# Designing a nanobody against BapB

The target is the BapB protein from Burkholderiaceae.

Target sequence: MQVDKTPDDTAAIEPARKLIAQLLCMPEARVSADQRLLDELAMDSLEILELSIKLEERWGITLDETILPRLETVRDVAVLIGQYM

Starting nanobody, numbered sequentially rather than by an antibody scheme: QVQLVESGGGLVQAGGSLTLSCVASGRTRSIGIMGWFRQAPGKEREFVAAINSLGGSTNYADSVKGRFTISRDDAKNTVYLQMNSLKPEETAVYYCAASPFFGGYSNEALYKYWGQGTQVTVSS

All structures and binding effects here are computed rather than measured, and may be mistaken.

## Round 1: R29Q

R29Q is predicted to weaken binding sharply. In CDR1, R29 packs against target D44 and forms a salt bridge with it, while its backbone hydrogen-bonds to that of target S45. With glutamine, no reliable complex emerges. The shorter, neutral side chain probably complements the aspartate less well.

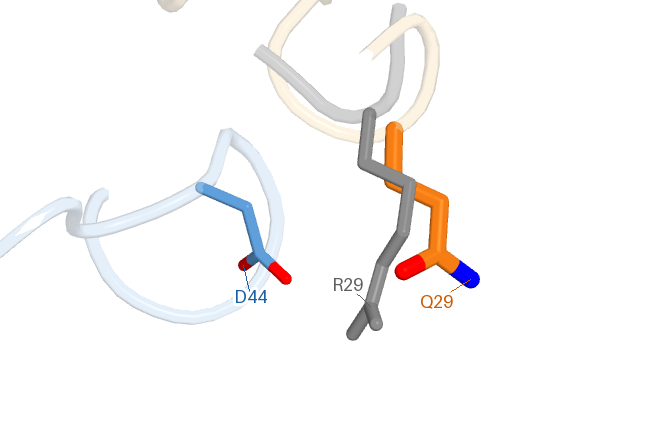
R29Q beside target D44, with the old side chain gray, the new one orange and target residues blue. In every panel, a dashed line is a polar contact in that particular model; the text follows the consensus of the predictions, so the two can differ.

## Round 2: P100Y

With P100Y, the modelled interaction gets much weaker. In CDR3, P100 rests on target L38 and makes a backbone hydrogen bond to target S45. The variant has no dependable binding geometry. Tyrosine may be too bulky here, and it lacks the backbone restraint of proline.

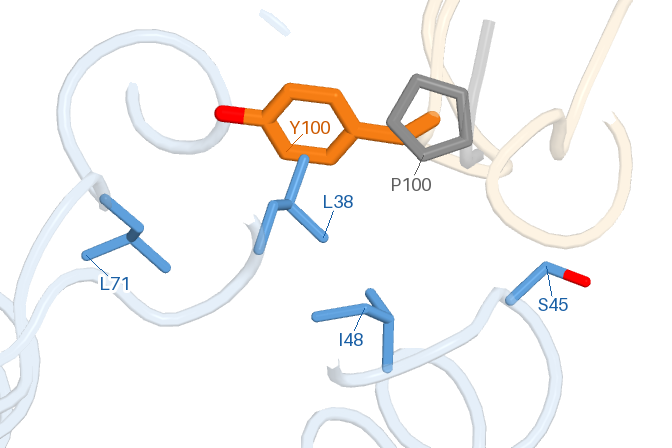
P100Y with target L38, S45, I48 and L71.

## Round 3: F101Y + K112R

F101Y + K112R is superior by the score and becomes the reference. Y101 keeps phenylalanine's packing against target I48 and L68. Also in CDR3, K112 only grazes target L38 and P69, whereas R112 packs against L38, despite lying near the like-charged target R36. The extra packing may help, but neither mutation is tested alone.

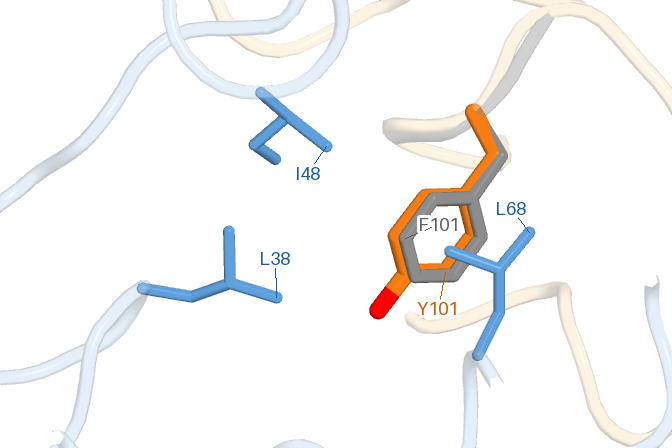
F101Y with target L38, I48 and L68.

## Round 4: S30G + Y101W + G104L

S30G + Y101W + G104L is predicted to weaken binding greatly. G30 loses serine's backbone hydrogen bond to target S45, and L104 finds no lasting contact. W101 adds target L63 to its partners, and binder R29 and Y105 gain contacts too. However, binder G32 and P100 lose their bonds to S45, and F102 leaves target L46. These losses may outweigh the gains.

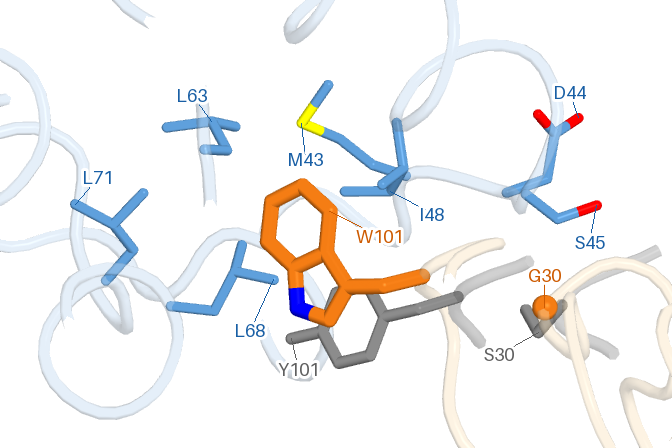
Y101W and S30G with target M43, D44, S45, I48, L63, L68 and L71.

## Round 5: S30T

S30T is inferior by the score. T30 only brushes target residues 43 to 45, and the backbone hydrogen bonds from binder positions 30, 32 and 100 to target S45 disappear. Binder R29 gains a bond to S45 and R112 a salt bridge to target E72, apparently too little to compensate. Threonine's extra methyl may disturb how CDR1 sits.

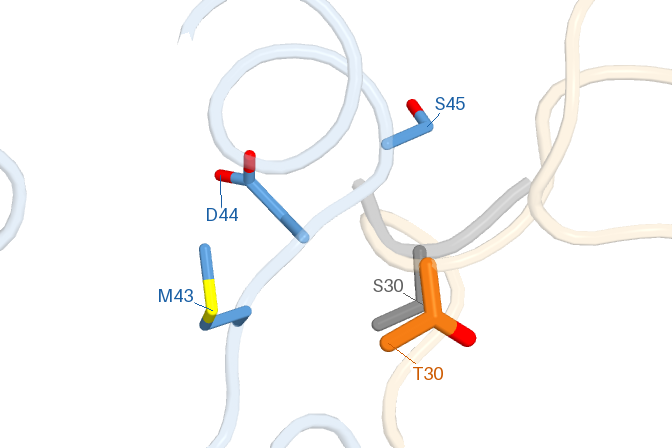
S30T with target M43, D44 and S45.

## Round 6: G104S + L110P

G104S + L110P leaves predicted binding about the same, and the reference stands. S104 loses glycine's faint contact with target E65. In CDR3, L110 packs against target E65 and P69, while P110 keeps only E65. Binder Y105 gains packing on E65, and R29 loses its salt bridge to target D44, so that bridge alone may not explain the value of R29.

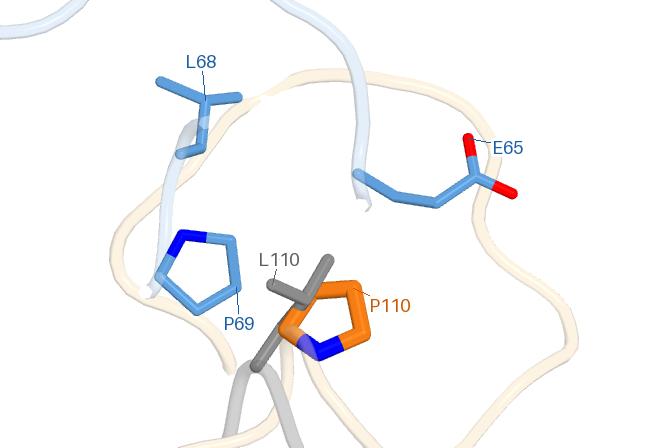
L110P with target E65, L68 and P69.

## Round 7: I31T + F102M + L110G

The modelled interaction gets far weaker with I31T + F102M + L110G, and no trustworthy complex forms. In the reference, I31 makes a backbone hydrogen bond to target S45, F102 lies against target S45, L46 and L49, and L110 covers target E65 and P69. Removing both an aromatic ring and a leucine side chain plausibly costs too much packing, though the effects cannot be separated.

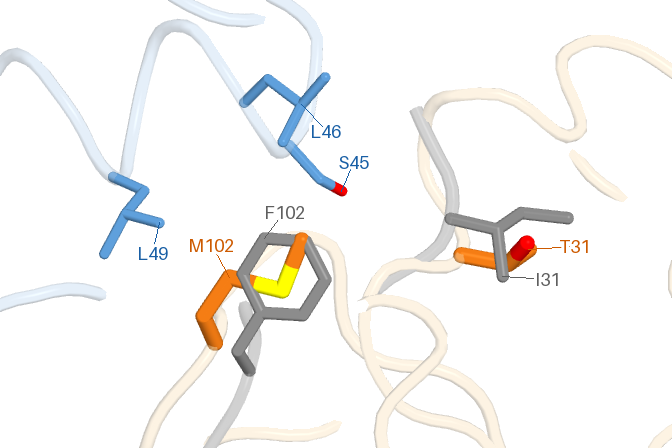
F102M and I31T with target S45, L46 and L49.

## Round 8: Y101W

On its own, Y101W is predicted to weaken binding. Tryptophan keeps target I48 and L68 and adds L63, and binder L110 also reaches L68. Yet binder F102 loses target L46, as in round 4. The larger ring seems to gain its contact at a neighbor's expense.

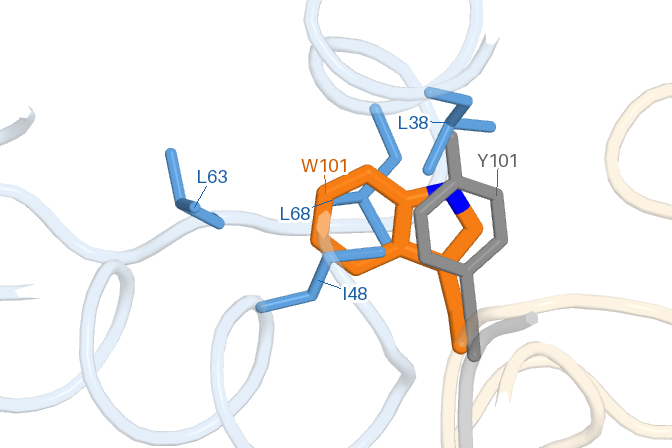
Y101W with target L38, I48, L63 and L68.

## Round 9: P100F

P100F is far inferior by the score. Proline's contacts with target L38 and S45 give way to an uncertain placement of the whole nanobody. Phenylalanine fares like tyrosine, which points to ring size or the loss of proline rather than to tyrosine's hydroxyl.

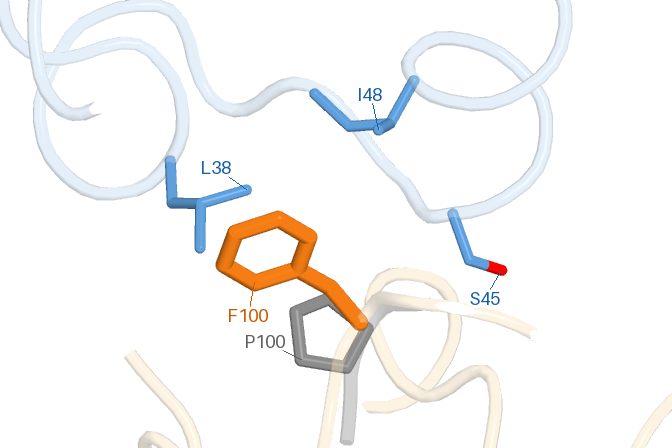
P100F with target L38, S45 and I48.

## Round 10: R27W

R27W makes the modelled interaction much weaker. In CDR1, R27 packs against target A42 and hydrogen-bonds to its backbone. The variant cannot be placed reliably. A rigid indole is probably a poor substitute for a long, flexible hydrogen-bond donor at this target loop.

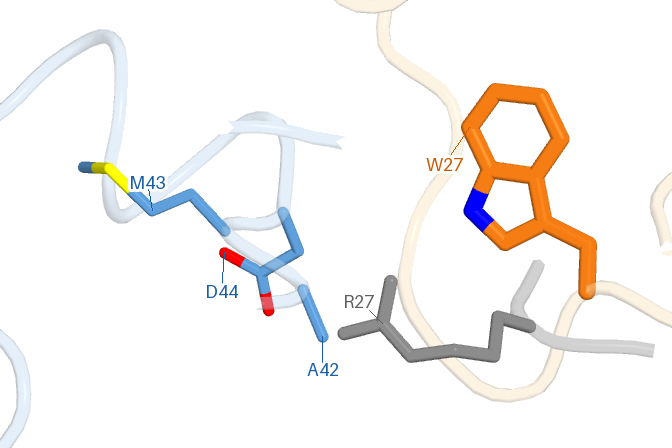
R27W with target A42, M43 and D44.

## Round 11: P100S + Y101F + N107R

P100S + Y101F + N107R is predicted to weaken binding severely, leaving no well-defined complex. The mutations remove the proline against target L38 and the CDR3 asparagine that hydrogen-bonds to target E65. F101 already works in the starting design, so the other two are likelier causes.

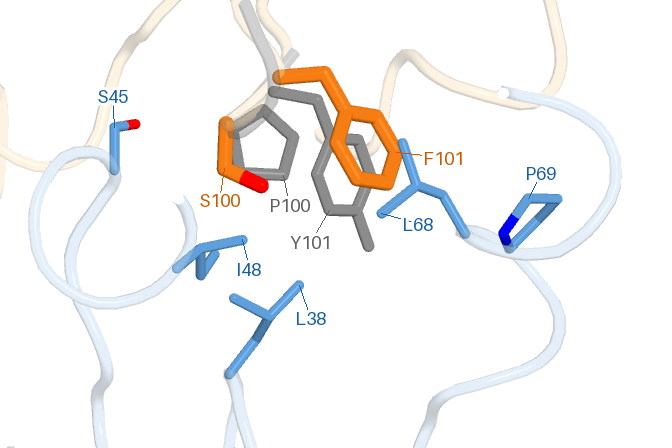
Y101F and P100S, overlaid on the reference pose, with target L38, S45, I48, L68 and P69.

## Round 12: G32Q + P100L + G104L

By the score, G32Q + P100L + G104L is far inferior, and its binding geometry is unresolved. In the reference, G32 and P100 both make backbone hydrogen bonds to target S45, and G104 skims target E65. Larger side chains may crowd the approach to S45, although no single mutation can be blamed.

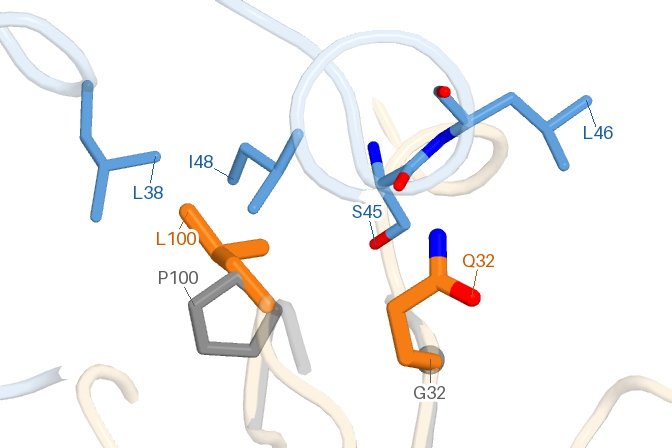
P100L and G32Q, overlaid on the reference pose, with target L38, S45, L46 and I48.

## Round 13: R27I + S30F

With R27I + S30F, the modelled interaction gets far weaker and no credible complex remains. In the reference, R27 bonds to the backbone of target A42 and S30 to target S45. Two hydrophobic replacements probably suit this polar contact poorly, in line with the earlier mutations at both positions.

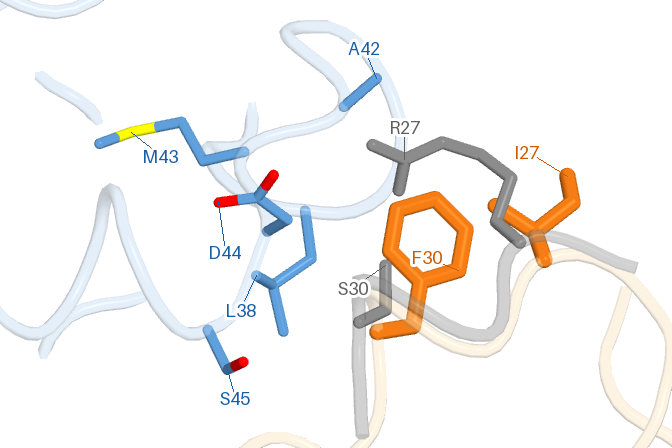
S30F and R27I with target L38, A42, M43, D44 and S45.

## Round 14: G103I

G103I is predicted to strengthen binding greatly and becomes the reference. In CDR3, G103 has no lasting target contact, whereas isoleucine packs against target D64, E65 and L68. Binder N107 gives up its packing on E65 but keeps its hydrogen bond. The new side chain appears to fill unused space, extending the hydrophobic contact around L68.

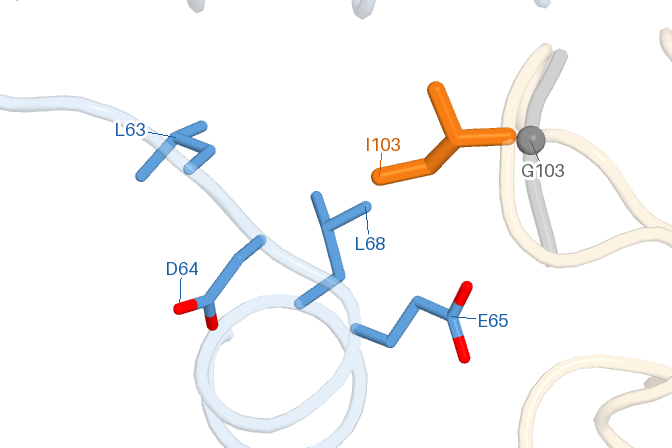
G103I with target L63, D64, E65 and L68.

## Round 15: I31T + A109E + L110M

The modelled interaction gets stronger with I31T + A109E + L110M, and all three carry forward. M110 keeps leucine's contacts with target E65 and P69 and adds L68. T31 loses the backbone hydrogen bond to target S45, and E109, like alanine, only grazes P69. Binder Y101 gains a hydrogen bond to the L68 backbone, while I103 leaves E65. Closer engagement of L68 may explain the gain, but no mutation is isolated.

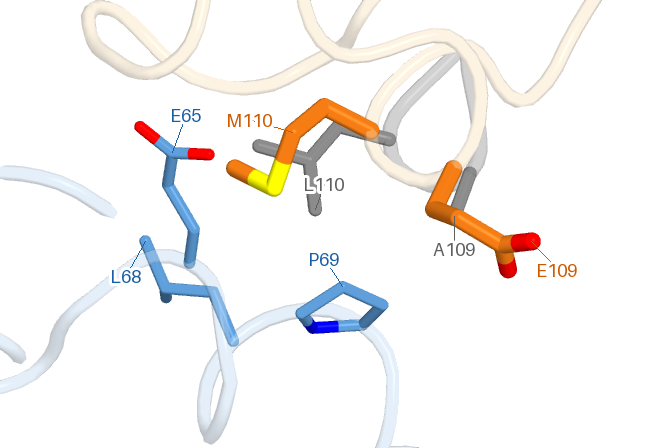
L110M and A109E with target E65, L68 and P69.

## Round 16: S30D + G104K

S30D + G104K is predicted to weaken binding markedly, and the complex becomes uncertain. In this reference, S30 hydrogen-bonds to the backbone of target M43, and G104 lightly touches target E65. Aspartate lacks serine's donor hydroxyl and may be repelled by target D44. Lysine's share of the effect is unknown.

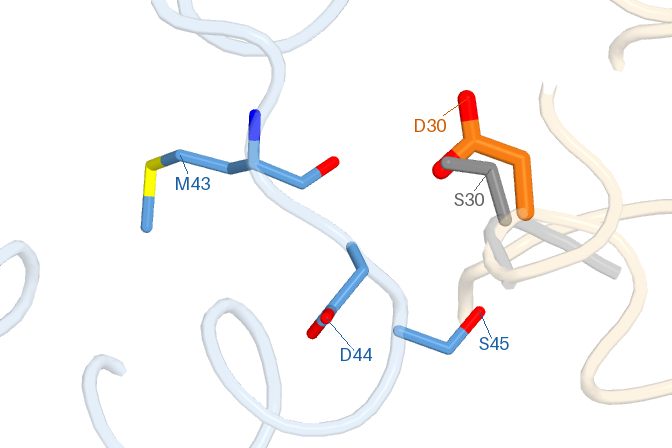
S30D, overlaid on the reference pose, with target M43, D44 and S45.

## Round 17: M110Q + Y113M

M110Q + Y113M is far inferior by the score. Q110 keeps target P69 but loses E65 and L68, and M113 loses tyrosine's slight contact with target L38. Binder Y101 and N107 lose their hydrogen bonds to L68 and E65, although G104 gains a backbone bond to E65. Polar glutamine may suit this patch poorly, but Y113M could also contribute.

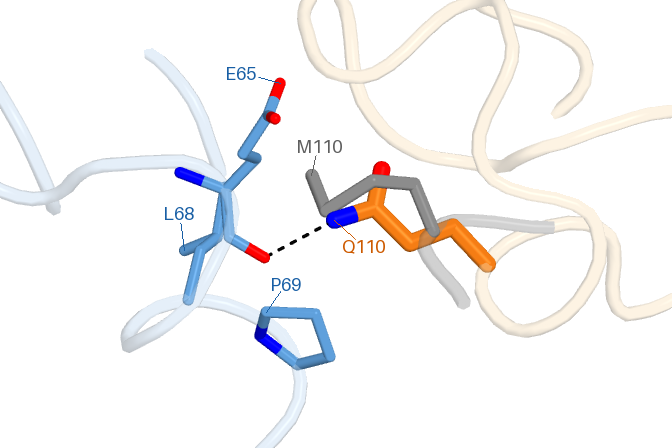
M110Q with target E65, L68 and P69.

## Final design

The best design comes from round 15 and carries I31T + F101Y + G103I + A109E + L110M + K112R. It is predicted to bind much more strongly than the start, with a confidently modelled interface.

Final sequence: QVQLVESGGGLVQAGGSLTLSCVASGRTRSTGIMGWFRQAPGKEREFVAAINSLGGSTNYADSVKGRFTISRDDAKNTVYLQMNSLKPEETAVYYCAASPYFIGYSNEEMYRYWGQGTQVTVSS

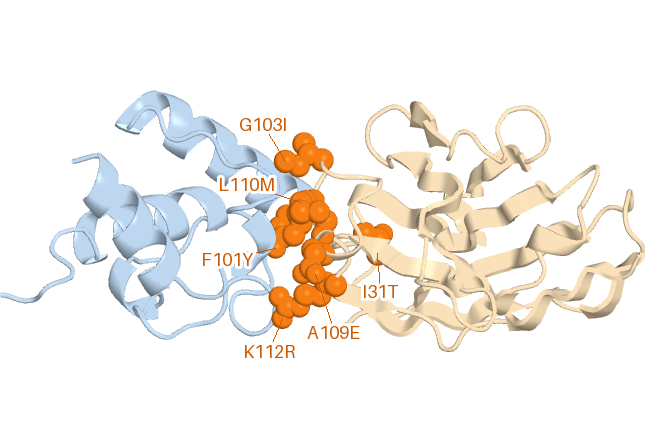
The final complex, with the target pale blue, the binder pale orange and side chains that differ from the start as orange spheres.

## What the predictions favor

Around target residues 42 to 45, the predictions favor the original CDR1 residues: long, positively charged R27 and R29, a small hydroxyl at S30, and G32 with its backbone bonded to target S45. Binder P100 also bonds to S45 and packs against target L38, and every variant replacing it is predicted to bind far more weakly.

The target's hydrophobic helical surface favors well-fitted CDR3 side chains. Binder F102 covers target L46 and L49, Y101 covers I48 and L68, and I103 and M110 add packing on L68. The branched hydrophobic residue at binder position 103 is the clearest single gain. Polar contacts complete the interface, with binder N107 hydrogen-bonding to target E65 and R112 forming a salt bridge with target E72.

The predictions argue against hydrophobic replacements for binder R27, glutamine at 29, replacing S30 or P100, and tryptophan at 101. Glutamine or glycine at 110 also looks risky, though each is tested only in combination. Added bulk appears useful where it fills free space without displacing neighboring contacts.